Target, a methylated-DNA-[protein]-cysteine S-methyltransferase DNA binding domain-containing protein from Armatimonadota: MDDDDAPAPDAFDAVYEHVRGIPTGMVASYGDVGAAVGVTARTVGWAMRYTPEGVPWQRVVGSDGYLRIAKRSPHLKALQRSLLEAEGVTFDENGRVNRKHFRSG

Starting design, a 72-residue minibinder: SLRRRFRRMLRRIIQRAADRLKRMIFAADPDGEEEEDEEALGEGEIAARRRIEINHYLTMFLIKLNRALFMQ

Computed backbone of the complex, before any changes:
């Protein structure tokens, strides 16, 4: 049951802290973030919907380089791309983030 | 320098607007898996569609602004 000021789940907090550590100009996959904090990629996807202010959600992308922030919002995907391009991230002709920007590990 | 500080401030403003738009878009259409649009639209559903359309226009504006200020 929710209460008046219930915090986000502990698993989401760990995801947010890891994502905060992704440097400007770099990205990580949902799977890499999940592996780093011990949750599934699906859980990371849900966490990216609920990010508090200051979490750079734009830096989390599909492992294939596609932007997956919203299934039904091409405008939100375009916004994510615009934020990443302002950080110096480049995309290939298929719309995938170039591999050089991936922080694996 | 004042110019670098100003650009940093603008970057933060755009980031905050983007974060807010993301939350508003998900609030207006969470997942999109709940219901089909096969039924006749009620007044609440029409208002929700209008909100989604407005969010898309604001998103496009923000993308253009970000590109004009920090890209090309």
């Amino acid at each position: 049951m929710d209460d008046d000021d219930a915090p986000a789940p502990d698993a989401f907090d760990a995801v947010y802290e890891h994502v905060r550590g992704i440097p400007t100009g770099m990205v990580a996959s949902y799977g890499d973030v999940g592996a780093a904090v011990g949750v599934t990629a699906r859980t990371v996807g849900w966490a990216m919907r609920y990010t508090p202010e200051g979490v750079p959600w734009q830096r989390v992308v599909g492992s294939d380089g596609y932007l997956r922030i919203a299934k039904r919002s091409p405008h939100l995907k375009a916004l994510q791309r615009s934020l990443l391009e302002a950080e110096g991230v480049t995309f290939d002709e298929n719309g995938r983030v170039n591999r050089k920007h991936f922080r694996s590990g | 320098s004042l110019r670098r500080r100003f650009r940093r401030m603008l970057r933060r403003i755009i980031q905050r607007a983007a974060d807010r738009l993301k939350r508003m878009i998900f609030a207006a259409d969470p997942d999109g898996e709940e219901e089909e649009d096969e039924e006749a639209l009620g007044e609440g559903e029409i208002a929700a569609r209008r909100r989604i359309e407005i969010n898309h226009y604001l998103t496009m504006f923000l993308i253009k602004l970000n590109r004009a200020l920090f890209m090309q």

The site was largely helical, with target L76, L79 and L83 offering a hydrophobic surface and R49, T51, W57 and Q58 offering polar partners. The binder's first helix lay across it, with A18 against target L79 and L83 and K22 hydrogen bonded to target T51 and the M48 backbone. Its second helix followed the target from H75 to S82.

All structures and outcomes were computed, with each change judged from a predicted interface and never measured. The best design at each point served as the template.

The first variant carried N66Y, and its predicted interaction with the target benefited greatly. On the second helix, N66 had hydrogen bonded to target S82, whereas tyrosine packed against target A86. Binder L21, P30 and I52 gained contacts while F26, T59 and L62 lost some, so the benefit may have reflected a broader resettling as well as new nonpolar packing. This became the template.

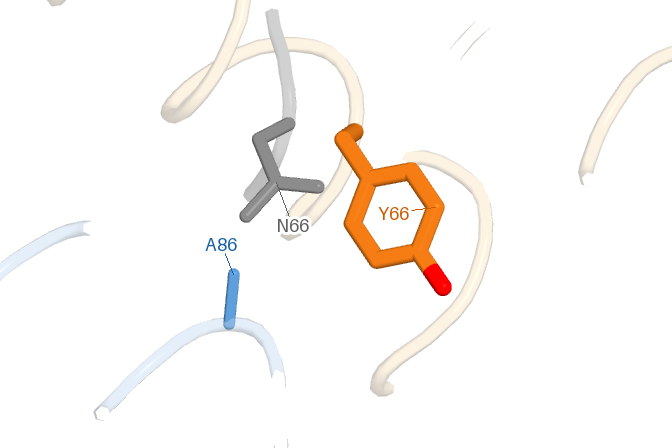
N66Y near target A86, with the old binder laid onto the new pose; close-ups show the old side chain in gray, the new in orange and target residues in blue. These views use one predicted model apiece and draw its polar contacts as dashes; the text follows the consensus of the predictions, so the two can differ.

With A18F and F26L, both on the first helix, predicted binding worsened sharply. A18 had nestled against target L79 and L83, and F26 against target R49, I69 and L76. The variant could not be placed reliably on the target. Crowding at 18 was plausible, but the pair left the cause unresolved.

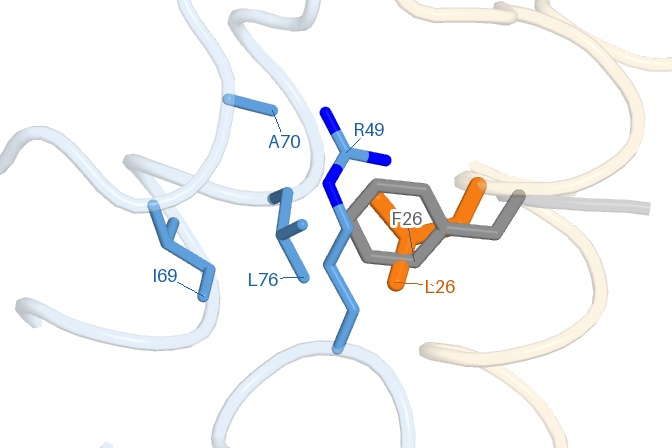
F26L with target R49, I69, A70 and L76.

For D31P with I63H, computed affinity fell far below the template's. In the binder's loop, D31 had lacked a stable partner, and proline reached target W46. Histidine kept the contacts of I63 with target S82 and L83 and added a hydrogen bond to the S82 backbone, but binder P30, M60 and R67 lost contacts. Either a stiffer loop or a polar ring on a hydrophobic surface could have been responsible.

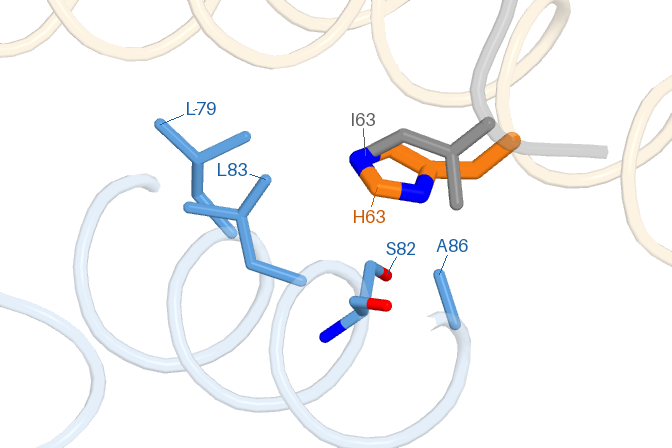
I63H with target L79, S82, L83 and A86.

The M71I variant looked like a step backward in the prediction. Near the binder's C terminus, methionine had rested on target A86, which isoleucine only grazed. The shorter, branched side chain probably lacked the reach.

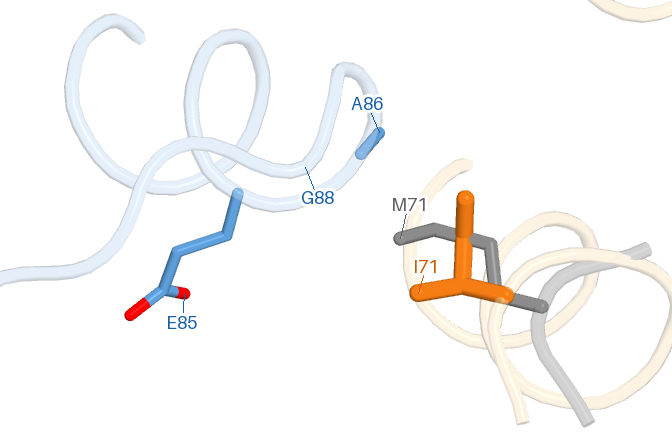
M71I with target E85, A86 and G88.

E33R appeared neutral for predicted binding. Neither side chain at this loop position engaged the target consistently, which probably explained why reversing the charge mattered so little in this template.

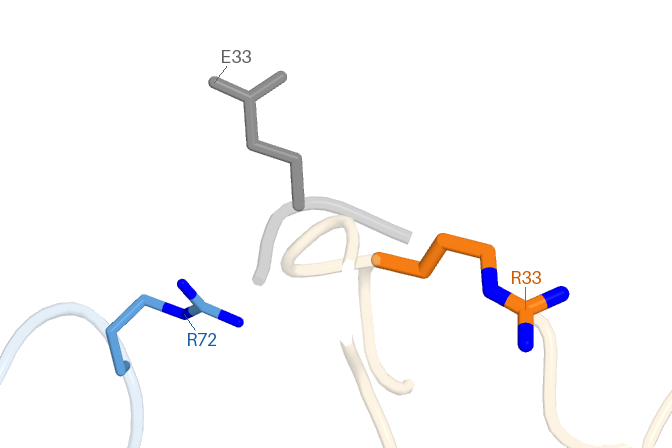
E33R with target R72.

With F26I and R67L, the modelled interaction suffered. On the first helix, isoleucine kept target R49 but traded I69 and L76 for Y50. On the second, leucine kept target A86 but could not form the salt bridge R67 had made with target E85. Binder M71 also left target A86. Either change could have caused the decline.

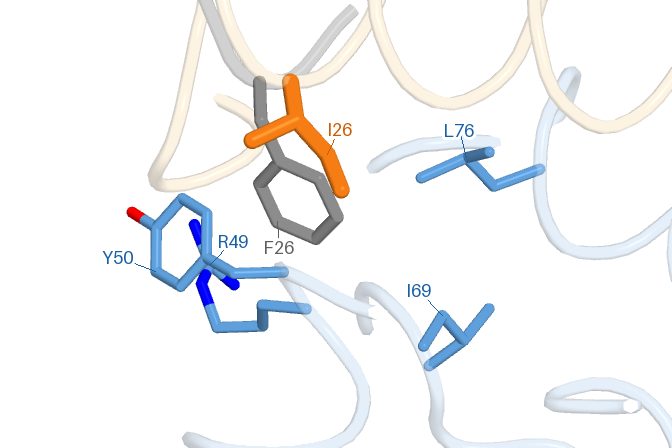
F26I with target R49, Y50, I69 and L76.

Predicted binding with D19Y and E33D held. On the first helix, tyrosine exchanged the hydrogen bond from D19 to target W57 for packing on target P52 and E53, and binder Q15 lost its bond to target Q58. Position 33 remained unengaged. The new packing may have offset the polar losses.

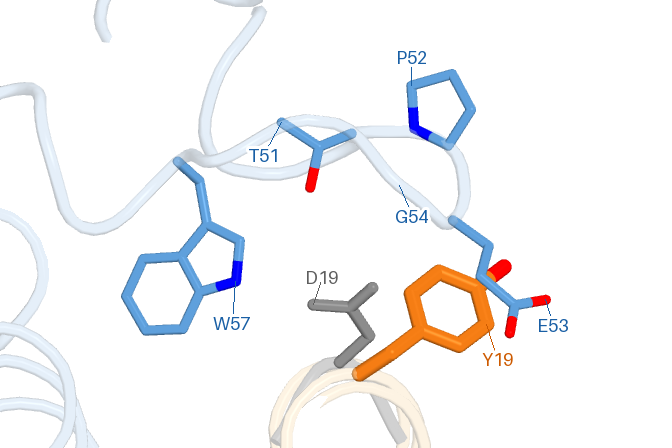
D19Y with target T51, P52, E53, G54 and W57.

A18L left computed affinity greatly diminished. Alanine had fitted against target L79 and L83, but leucine yielded no dependable pose. Although hydrophobic like its surroundings, it was probably too large for the space, which would also account for the result with A18F.

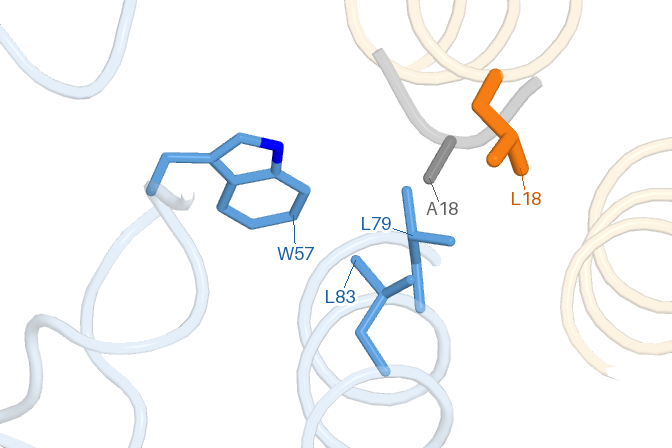
A18L with target W57, L79 and L83.

The variant with F26Y and D29Y looked like a predicted improvement. Y26 kept target R49 and L76 and exchanged I69 for R72. In the loop, D29 had only brushed target R72, while Y29 hydrogen bonded to it through the backbone. Binder E53 lost its bond to target H75. Closer engagement of R72 may have helped, though neither change could be credited alone. Both entered the template.

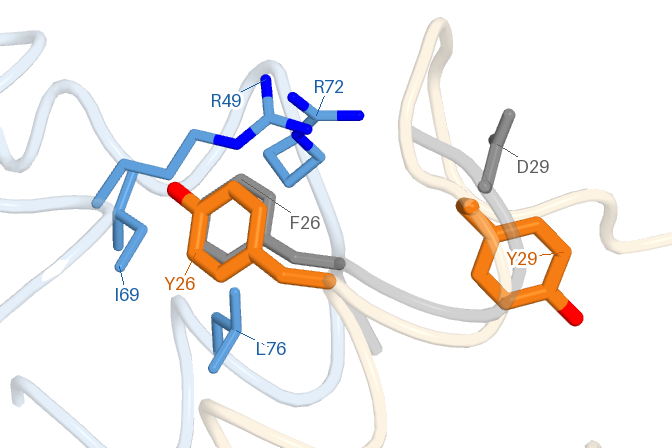
F26Y and D29Y with target R49, I69, R72 and L76.

Y26M appeared to leave modelled binding about level. Methionine made only light contact with target R49 and L76, and the bond from binder Y29 to target R72 disappeared, while binder K22 gained packing on target I69. Neither the ring nor that bond seemed essential. The template kept Y26.

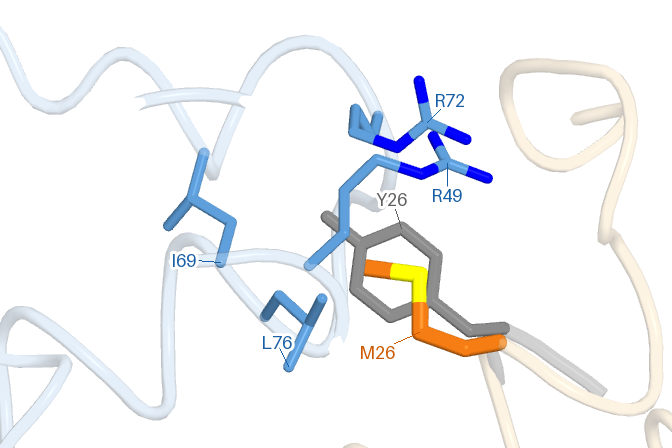
Y26M with target R49, I69, R72 and L76.

With M60W, the predicted interaction suffered. On the second helix, methionine had lain against target A78 and S82, but tryptophan merely skimmed S82. A new hydrogen bond from binder H56 to target H75 did not compensate. The rigid indole probably followed this surface less well than a flexible chain.

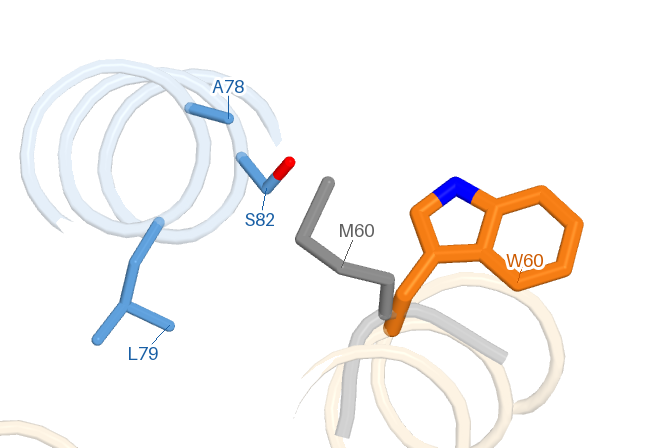
M60W with target A78, L79 and S82.

With I52Q, expected binding worsened substantially. On the binder's second helix, I52 had packed against target H75, whereas glutamine found no lasting partner and the pose shifted. Binder Y29, P30 and M60 lost contacts, although D31 gained a salt bridge to target R49. Nonpolar packing on the histidine ring apparently helped position the whole binder.

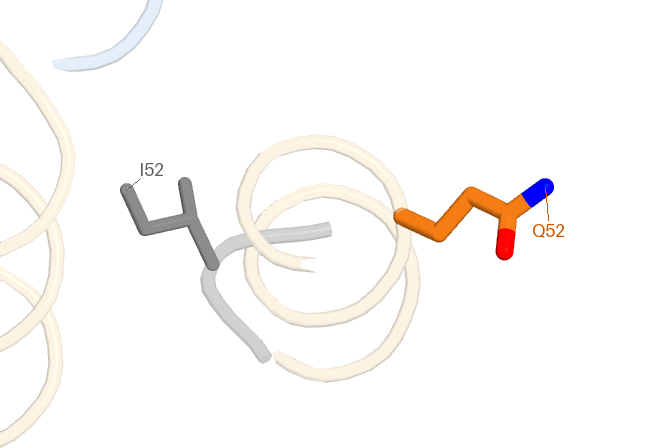
I52Q, with the old binder laid onto the new pose and no target residue close enough to draw.

For I63A, computed affinity dropped far below the template's. Isoleucine had covered target S82 and L83 from the second helix, while alanine scarcely reached S82 and A86. This position seemed to need hydrophobic bulk, consistent with the earlier variant containing polar I63H.

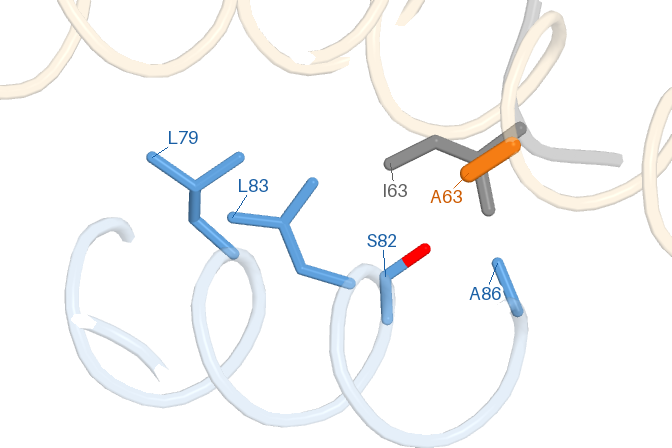
I63A with target L79, S82, L83 and A86.

E34K looked like an improvement in predicted binding. In the loop, E34 had made a backbone hydrogen bond with target R72 and bonded to target S73 and H75, whereas lysine only grazed R72. Neighboring binder E33 took over the bonds to R72 and S73, binder K22 gained packing on target R49, and binder Y26 and Y29 lost their R72 contacts. The benefit probably came from the loop shifting register, since lysine itself touched so little. This became the template.

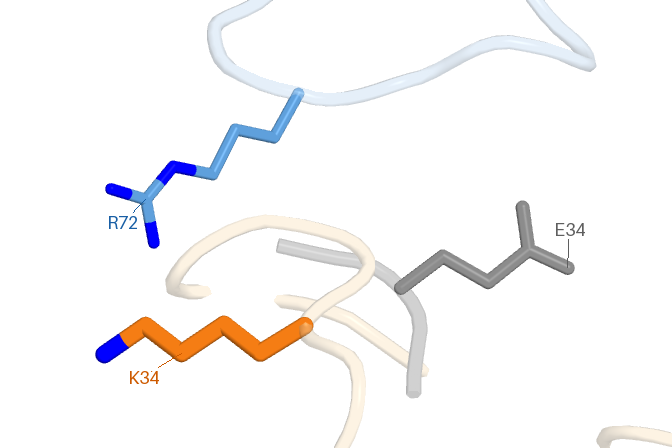
E34K with target R72, the old binder laid onto the new pose.

A18G with E53K appeared to compromise modelled binding. Glycine lost alanine's packing on target L79 and L83, only brushing W57 and L79. On the second helix, lysine gave up the hydrogen bond that binder E53 had regained with target H75. Binder E33 also lost packing on H75, despite new contacts from binder D19, Y26 and P30. An unfilled space, a less stable helix or the weaker hold on H75 could each have contributed.

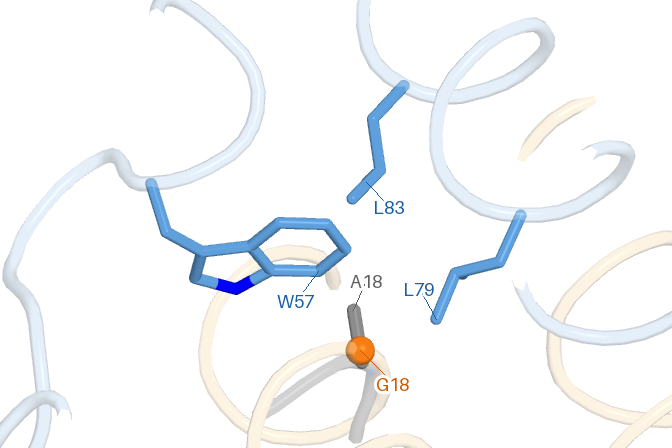
A18G with target W57, L79 and L83.

With Y26H, the predicted interaction was essentially unaffected. In this template, tyrosine had packed on target R49, A70 and L76 and hydrogen bonded to the I69 backbone. Histidine engaged only R49, by packing and a hydrogen bond, and binder K22 lost its packing there. As with methionine, fewer contacts cost little, and Y26 stayed.

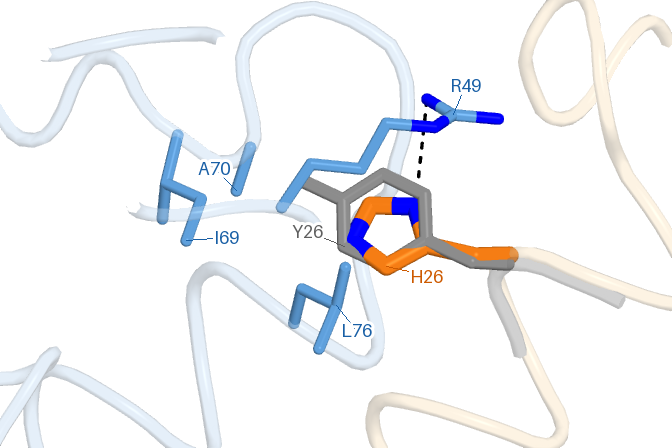
Y26H with target R49, I69, A70 and L76.

Computed binding with Y66F held. Both rings packed on target A86, and binder D19 gained a hydrogen bond to the target G54 backbone. The hydroxyl seemed dispensable, pointing to the ring as the useful part of N66Y. The template kept Y66.

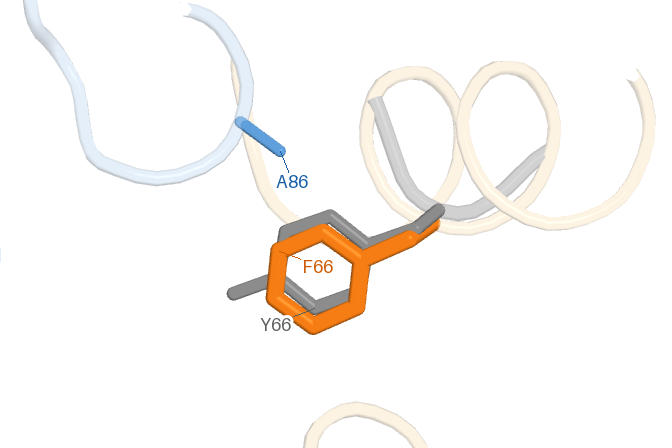
Y66F with target A86.

The best design combined F26Y, D29Y, E34K and N66Y. Its interface was modelled with confidence, and its predicted binding was far better than that of the starting design.

Final sequence: SLRRRFRRMLRRIIQRAADRLKRMIYAAYPDGEKEEDEEALGEGEIAARRRIEINHYLTMFLIKLYRALFMQ

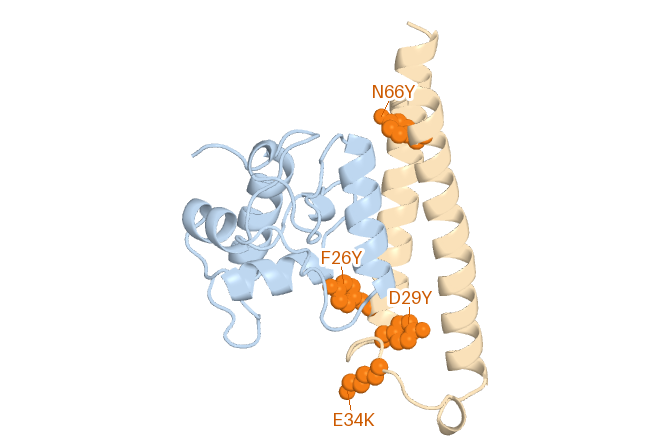
The final complex, with the target in pale blue, the binder in pale orange and side chains that differ from the start as orange spheres.

For this target, the predictions favored nonpolar side chains sized to fit the helix running from H75 to A86. On the binder, that meant a small alanine at 18 against target L79 and L83, isoleucine at 52 against target H75, isoleucine at 63 against target S82 and L83, and an aromatic ring at 66 over target A86. Flexible methionines were preferred at 60 and 71.

Around this core, the favored design linked binder K22 to target M48, R49 and T51, binder R67 to target E85, and binder E33 to target R72, S73 and H75, with lysine at 34. The individual worth of those bonds was not isolated. Position 26 was more forgiving, accepting tyrosine, methionine or histidine beside target R49. The predictions argued most strongly against enlarging 18, making 52 polar or shrinking 63, and more moderately against tryptophan at 60 or isoleucine at 71.